# Designing an antibody Fv against a FeoA-like protein

This site asks a binder to satisfy opposite charges while also covering nonpolar surface. The target is the ferrous iron transporter FeoA-like domain-containing protein from a Planctomycetota bacterium. Its strands and loops present arginines and glutamates alongside proline, leucine and valine, with backbone groups available for hydrogen bonding.

Target sequence: MSPSEPSLATLALNHRGIVREVVGNGAAADRLRELGLTRGTSVELLRQAPFGGPMIFSLRGYQLCLRPTEAAKVLVGLSTSPQ

Starting antibody Fv: VH: EVQLQESGPSLVKPSQTLSLTCSVTGDSVTRDQYSWIRKFPGNKLEYMGYINSDGSTYYHPSLKSRISITRDTSKNQHYLQLSSVTTEDTATYYCANNSLNYWGEGTLVTVSA VL: DIVLTQSPATLSVTPGDSVSLSCRASQSISTFLHWYQQKSHESPRLLIKYAKRSASGIPSRFSGSGSGTDFTLSINSVETEDFGMYFCQQDYYLPETFGGGTKLEIK

Residues are numbered sequentially along each chain, not by an antibody scheme. All structures and binding outcomes here come from computation, and none is measured.

## Step 1: light-chain L94E

Binding is evaluated for light-chain L94E, which is predicted neither to help nor to hurt. In CDR-L3, Leu94 rests against target Arg20 and makes a backbone hydrogen bond with target Ser79. Glutamate stays against Arg20 and adds a salt bridge to it, but the Ser79 bond disappears. The gain and the loss may cancel. The starting sequence remains the best design so far.

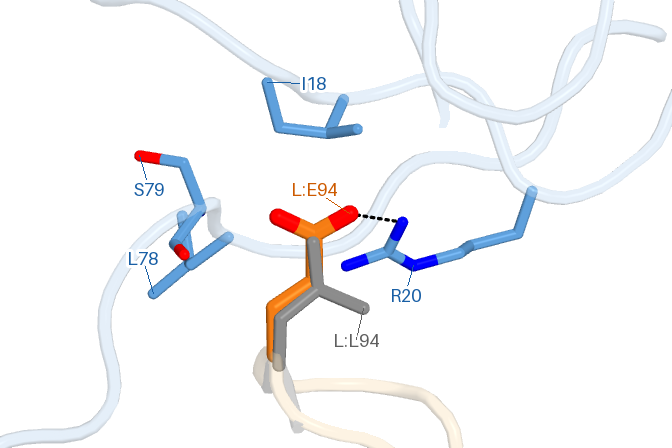
Light-chain L94E beside target Ile18, Arg20, Leu78 and Ser79, with the old side chain gray, the new one orange and target residues blue. In every panel, a dashed line is a polar contact in that particular model; the discussion ignores those that don't recur across predictions.

## Step 2: light-chain Y50F and Y92N

The variant with light-chain Y50F and Y92N shows greatly reduced predicted binding. Tyr50, in CDR-L2, touches target Glu5 and Leu75 and hydrogen-bonds to target Glu21. Tyr92, in CDR-L3, lies against target Gly77 and Leu78, and its backbone bonds to target Arg20 and Leu78.

Phenylalanine removes a hydroxyl and asparagine removes an aromatic ring. Either loss could matter, but the substitutions come together and the modelled complex is too uncertain to show new contacts. Neither is kept.

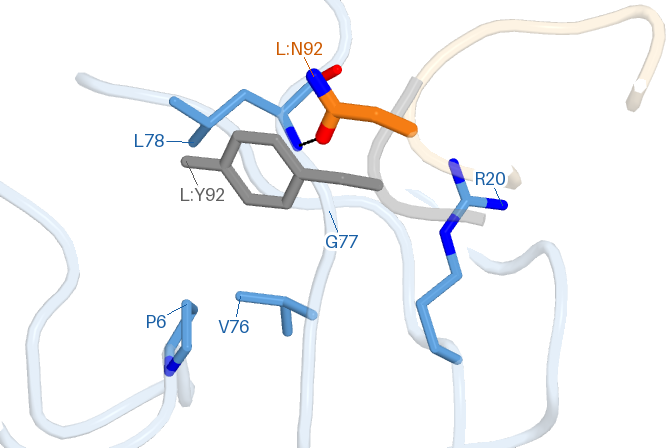
Light-chain Y92N with target Pro6, Arg20, Val76, Gly77 and Leu78.

## Step 3: light-chain Y93Q

As for light-chain Y93Q, the binder ends up binding worse in the prediction. Tyr93 of CDR-L3 lies along target Leu78, Thr80, Ser81 and Pro82. A narrower, more polar glutamine may cover that stretch less well, though the variant cannot be placed reliably enough to tell. Tyrosine stays.

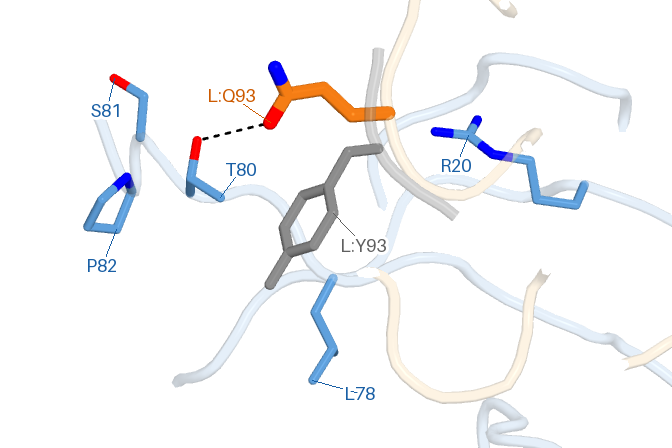
Light-chain Y93Q near target Leu78, Thr80, Ser81 and Pro82.

## Step 4: light-chain S30K and L94E

If the binder takes light-chain S30K and L94E together, its complex with the target is expected to form more readily. Lys30, in CDR-L1, touches target Pro6, as serine does. Light-chain Glu94 again forms a salt bridge with target Arg20, and now also contacts target Ser79 and bonds to the backbone of target Leu78. Elsewhere, light-chain Arg53 reaches target Met1, while heavy-chain Asn98 loses its hydrogen bond to target Arg39.

Since L94E alone is neutral, lysine appears to contribute, either by itself or in concert with the glutamate. Both substitutions enter the best design so far.

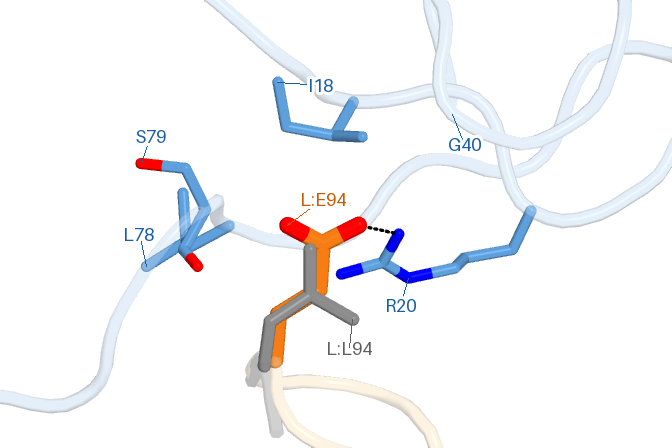
Light-chain L94E with target Ile18, Arg20, Gly40, Leu78 and Ser79.

## Step 5: light-chain F32W

Binding is computed for light-chain F32W, which hurts it severely. Phe32, in CDR-L1, nestles among target Pro6, Arg20, Leu75 and Val76. The larger tryptophan plausibly overfills that space, but there is no dependable structure of the variant to confirm a clash. Phenylalanine is retained.

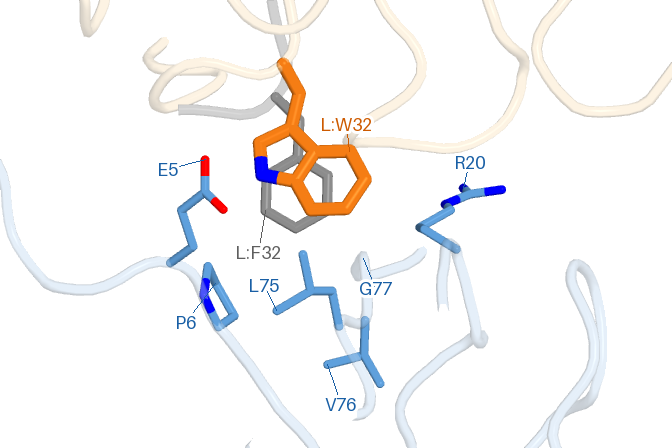
Light-chain F32W among target Pro6, Arg20, Leu75 and Val76.

## Step 6: light-chain Y50R

The light-chain Y50R variant shows greatly improved predicted binding. In the best design so far, Tyr50 hydrogen-bonds to target Glu21 and leans on both that residue and target Leu75. Arginine preserves the Leu75 contact and forms salt bridges with target Glu5 and Glu21. It probably suits this spot because its hydrocarbon stem can cover the leucine while its positive tip pairs with the acids.

Across the interface, heavy-chain Asn52 gains contact with target Gly40 and heavy-chain Ser53 bonds to target Thr38, while light-chain Arg53 leaves target Met1. Y50R is carried forward.

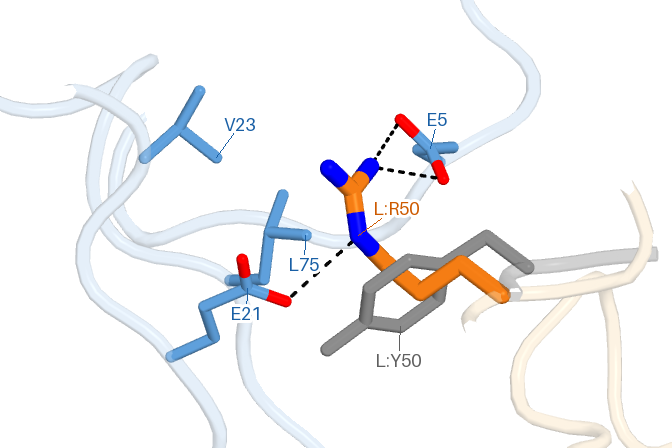
Light-chain Y50R with target Glu5, Glu21, Val23 and Leu75.

## Step 7: light-chain E96D

With light-chain E96D, the binder ends up with far weaker modelled binding. Glu96 of CDR-L3 forms a salt bridge with target Arg39, and so does aspartate. The losses appear in CDR-H2, where heavy-chain Asn52, Ser53 and Asp54 give up contacts with target Gly40, Thr38 and Arg60, respectively. Aspartate is a methylene shorter, so holding the bridge may shift the target away from that loop. Glutamate stays.

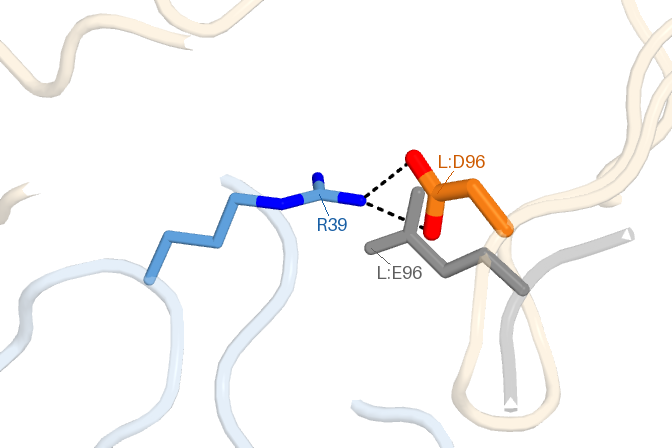
Light-chain E96D beside target Arg39.

## Step 8: light-chain R53W

If the binder undergoes light-chain R53W, the complex is predicted to form less readily. At this stage Arg53, in CDR-L2, has no persistent contact with the target, and tryptophan finds none either. Heavy-chain Asn98 gains a backbone hydrogen bond to target Arg39, so the contacts do not explain the decline. Removing positive charge near target Glu21 is one possible cause. The substitution is dropped.

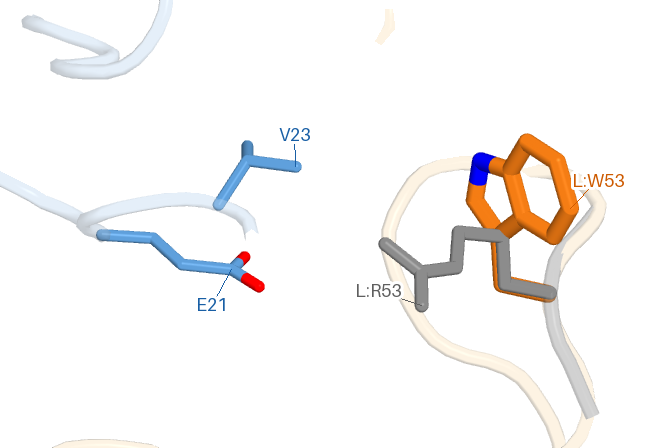
Light-chain R53W with target Glu21 and Val23.

## Step 9: light-chain Y92S

Binding is modelled for light-chain Y92S, which weakens it sharply. Tyr92 now covers target Pro6, Gly77 and Leu78, with backbone hydrogen bonds to target Arg20 and Leu78. Serine retains only the Leu78 bond, and nearby light-chain Glu94 loses its hold on target Leu78 and Ser79. A new salt bridge from light-chain Glu96 to target Arg20 apparently cannot make up for the missing ring. Tyrosine is kept.

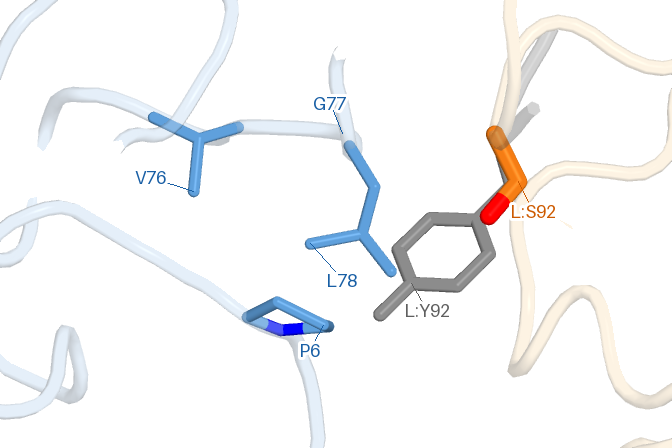
Light-chain Y92S with target Pro6, Val76, Gly77 and Leu78.

## Step 10: light-chain Y92M

The light-chain Y92M variant shows much lower computed binding. Methionine maintains tyrosine's contacts with target Pro6 and Leu78, including the backbone bond, but loses target Gly77 and the bond to target Arg20. Light-chain Glu96 gains a salt bridge to that arginine, and the backbone of heavy-chain Asn98 bonds to target Arg39. A flexible chain may be a poor replacement for a flat ring lying over glycine. The best design so far is unchanged.

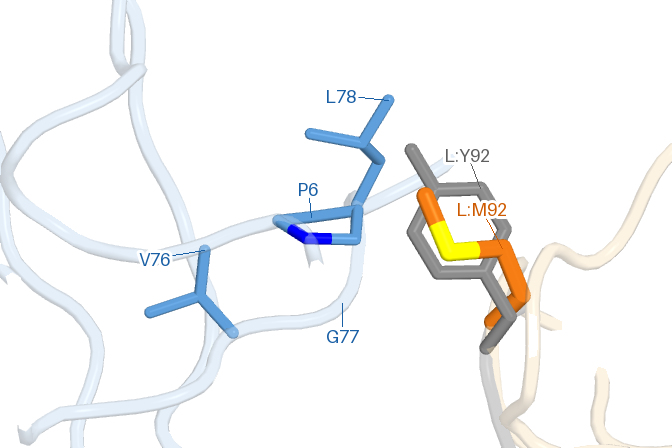
Light-chain Y92M beside target Pro6, Val76, Gly77 and Leu78.

## Step 11: heavy-chain Q33E and light-chain T31N

As for heavy-chain Q33E with light-chain T31N, the binder is predicted to end up binding worse. Gln33, in CDR-H1, touches target Arg39 and hydrogen-bonds to it, whereas glutamate only touches it. In CDR-L1, Asn31 reproduces the contact and hydrogen bond that Thr31 makes with target Glu5. The lost bond points toward Q33E, although this step cannot separate the substitutions. Neither is adopted.

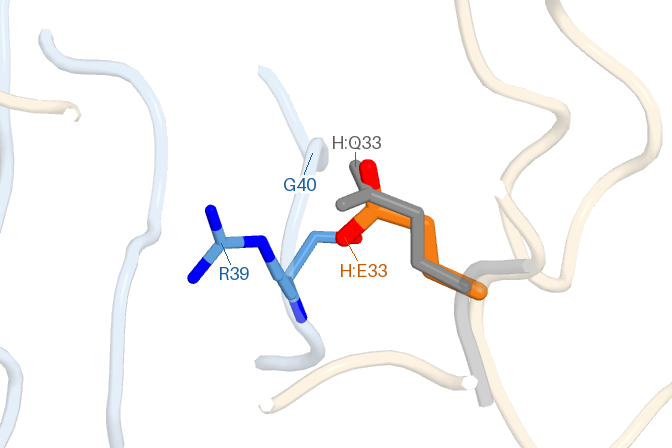
Heavy-chain Q33E with target Arg39 and Gly40.

## Step 12: light-chain Y92W

If the binder carries light-chain Y92W, the complex is expected to form far less readily. Like tyrosine, tryptophan covers target Pro6, Gly77 and Leu78 and bonds to the Leu78 backbone. The bond to target Arg20 goes, as does the contact between heavy-chain Asn52 and target Gly40, while heavy-chain Asn98 gains a backbone bond to target Arg39. These modest changes do not fully explain so large a drop, which may reflect the ring's size or the missing hydroxyl. Tyrosine remains.

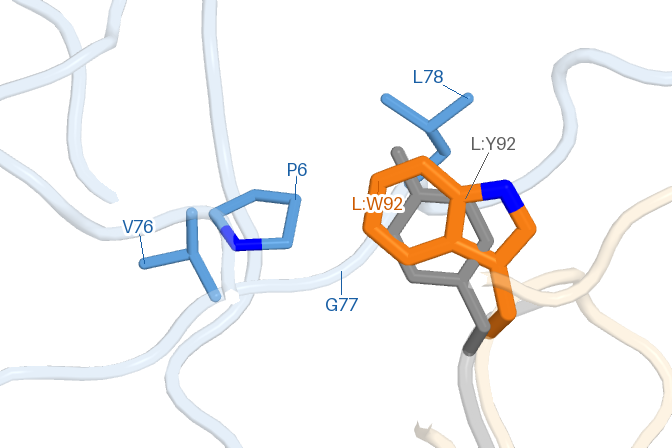
Light-chain Y92W near target Pro6, Val76, Gly77 and Leu78.

## Step 13: light-chain Y92L

Binding is evaluated for light-chain Y92L, which is predicted to hurt it badly. Of tyrosine's partners, leucine holds only target Leu78. Light-chain Tyr93 and Glu94 also lose contact with target Ser81 and Ser79, respectively. New polar interactions form elsewhere with target Arg20, Glu21 and Arg39, but do not compensate. Together with serine, methionine and tryptophan, this suggests a need for tyrosine's particular shape and chemistry, beyond hydrophobicity or bulk. Leucine is not kept.

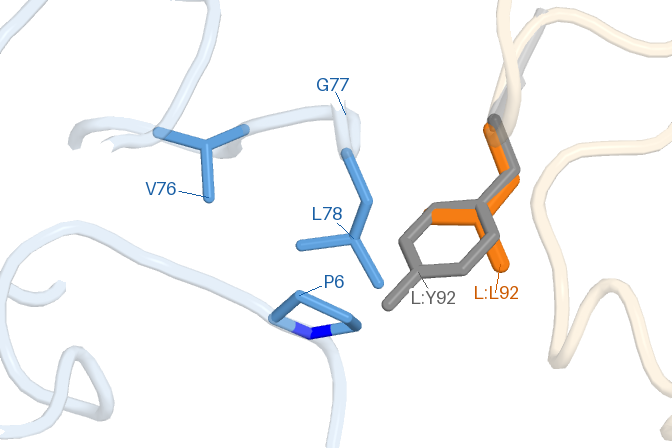
Light-chain Y92L with target Pro6, Val76, Gly77 and Leu78.

## Step 14: heavy-chain Q33E

The heavy-chain Q33E variant shows reduced predicted binding. Glutamate again lacks glutamine's hydrogen bond to target Arg39 and forms no salt bridge in its place. Heavy-chain Asn52 trades its contact with target Gly40 for a bond to the Arg39 backbone. That arginine already has an acidic partner in light-chain Glu96, so another carboxylate may bring repulsion or a desolvation cost with little return. Glutamine stays.

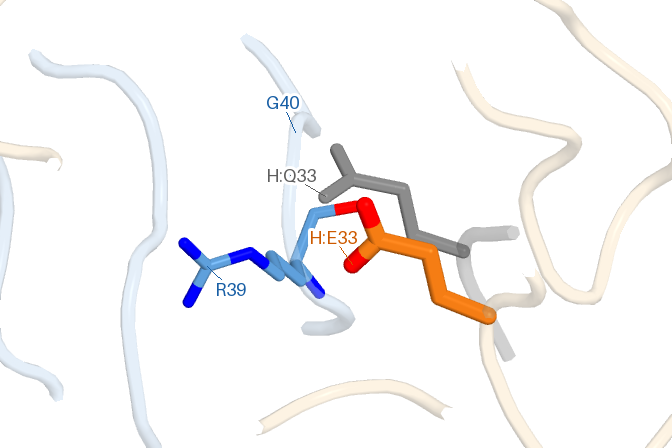
Heavy-chain Q33E beside target Arg39 and Gly40.

## Step 15: heavy-chain Q33E and light-chain K30S

With heavy-chain Q33E and light-chain K30S, the binder ends up binding far worse in the model. Heavy-chain Glu33 still touches target Arg39, but its hydrogen bond goes to that residue's backbone. Heavy-chain Asn52 also moves to that backbone from target Gly40, and heavy-chain Ser53 loses its bond to target Thr38.

Light-chain Ser30 touches target Pro6 just as lysine does. The larger decline than with Q33E alone suggests that lysine contributes, though its local contact does not show how. Neither substitution is carried forward.

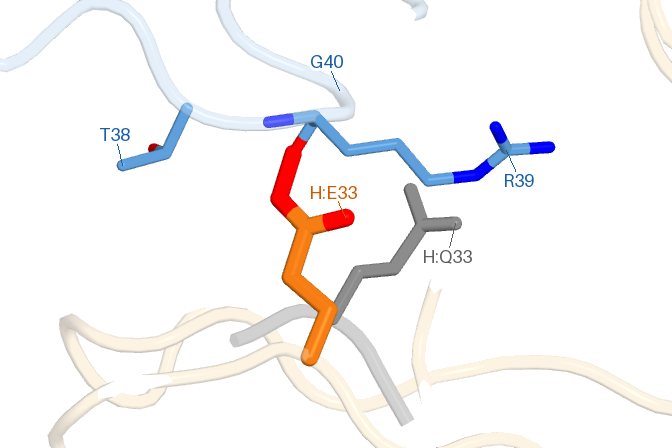
Heavy-chain Q33E with target Thr38, Arg39 and Gly40.

## Step 16: heavy-chain N98M

If the binder undergoes heavy-chain N98M, its complex with the target is predicted to form more readily. At this CDR-H3 position, asparagine and methionine both lie against target Arg39. The longer, nonpolar methionine may cover the arginine better without burying a polar amide. Heavy-chain Asn52 also gains a hydrogen bond to the backbone of target Gly40. N98M is kept.

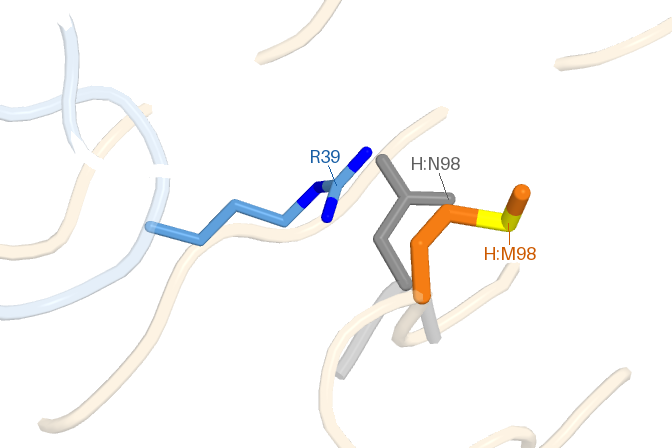
Heavy-chain N98M beside target Arg39.

## The design with S30K, Y50R, L94E and N98M

The best design overall combines light-chain S30K, Y50R and L94E with heavy-chain N98M. It is predicted to bind far better than the starting Fv, and its interface is modelled with confidence.

Final sequence: VH: EVQLQESGPSLVKPSQTLSLTCSVTGDSVTRDQYSWIRKFPGNKLEYMGYINSDGSTYYHPSLKSRISITRDTSKNQHYLQLSSVTTEDTATYYCANMSLNYWGEGTLVTVSA VL: DIVLTQSPATLSVTPGDSVSLSCRASQSIKTFLHWYQQKSHESPRLLIKRAKRSASGIPSRFSGSGSGTDFTLSINSVETEDFGMYFCQQDYYEPETFGGGTKLEIK

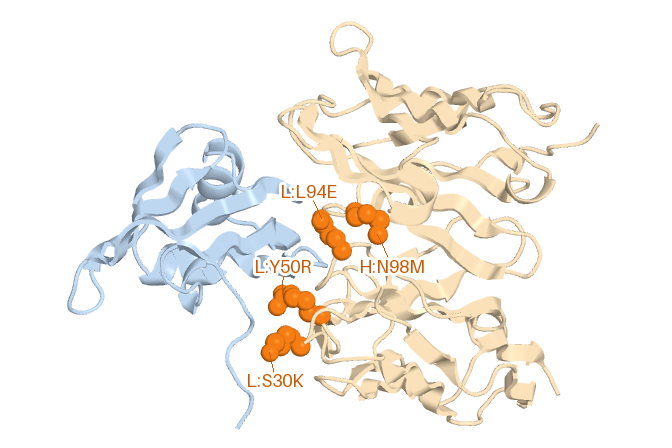
The whole final complex, with the target pale blue, the binder pale orange and side chains that differ from the start as orange spheres.

## What this target wants from a binder

The predictions favor charges placed with the right reach. Light-chain Arg50 spans target Glu5 and Glu21, with light-chain Lys49 also pairing with the latter. Light-chain Asp91 and Glu96 meet target Arg39, and light-chain Glu94 meets target Arg20, although that substitution is neutral alone. The heavy-chain neighbors of target Arg39 do best among the options tested as uncharged Gln33 and Met98. Light-chain Lys30 and Arg53 are also preferred, for reasons their contacts leave open.

On the nonpolar surface, the predictions favor closely fitted aromatic rings: light-chain Phe32 among target Pro6, Leu75 and Val76, light-chain Tyr92 over target Gly77 and Leu78, and light-chain Tyr93 along target Leu78 and Thr80. They argue against enlarging that phenylalanine, replacing either tyrosine, shortening light-chain Glu96 or adding an acid at heavy-chain position 33 simply because an arginine is nearby.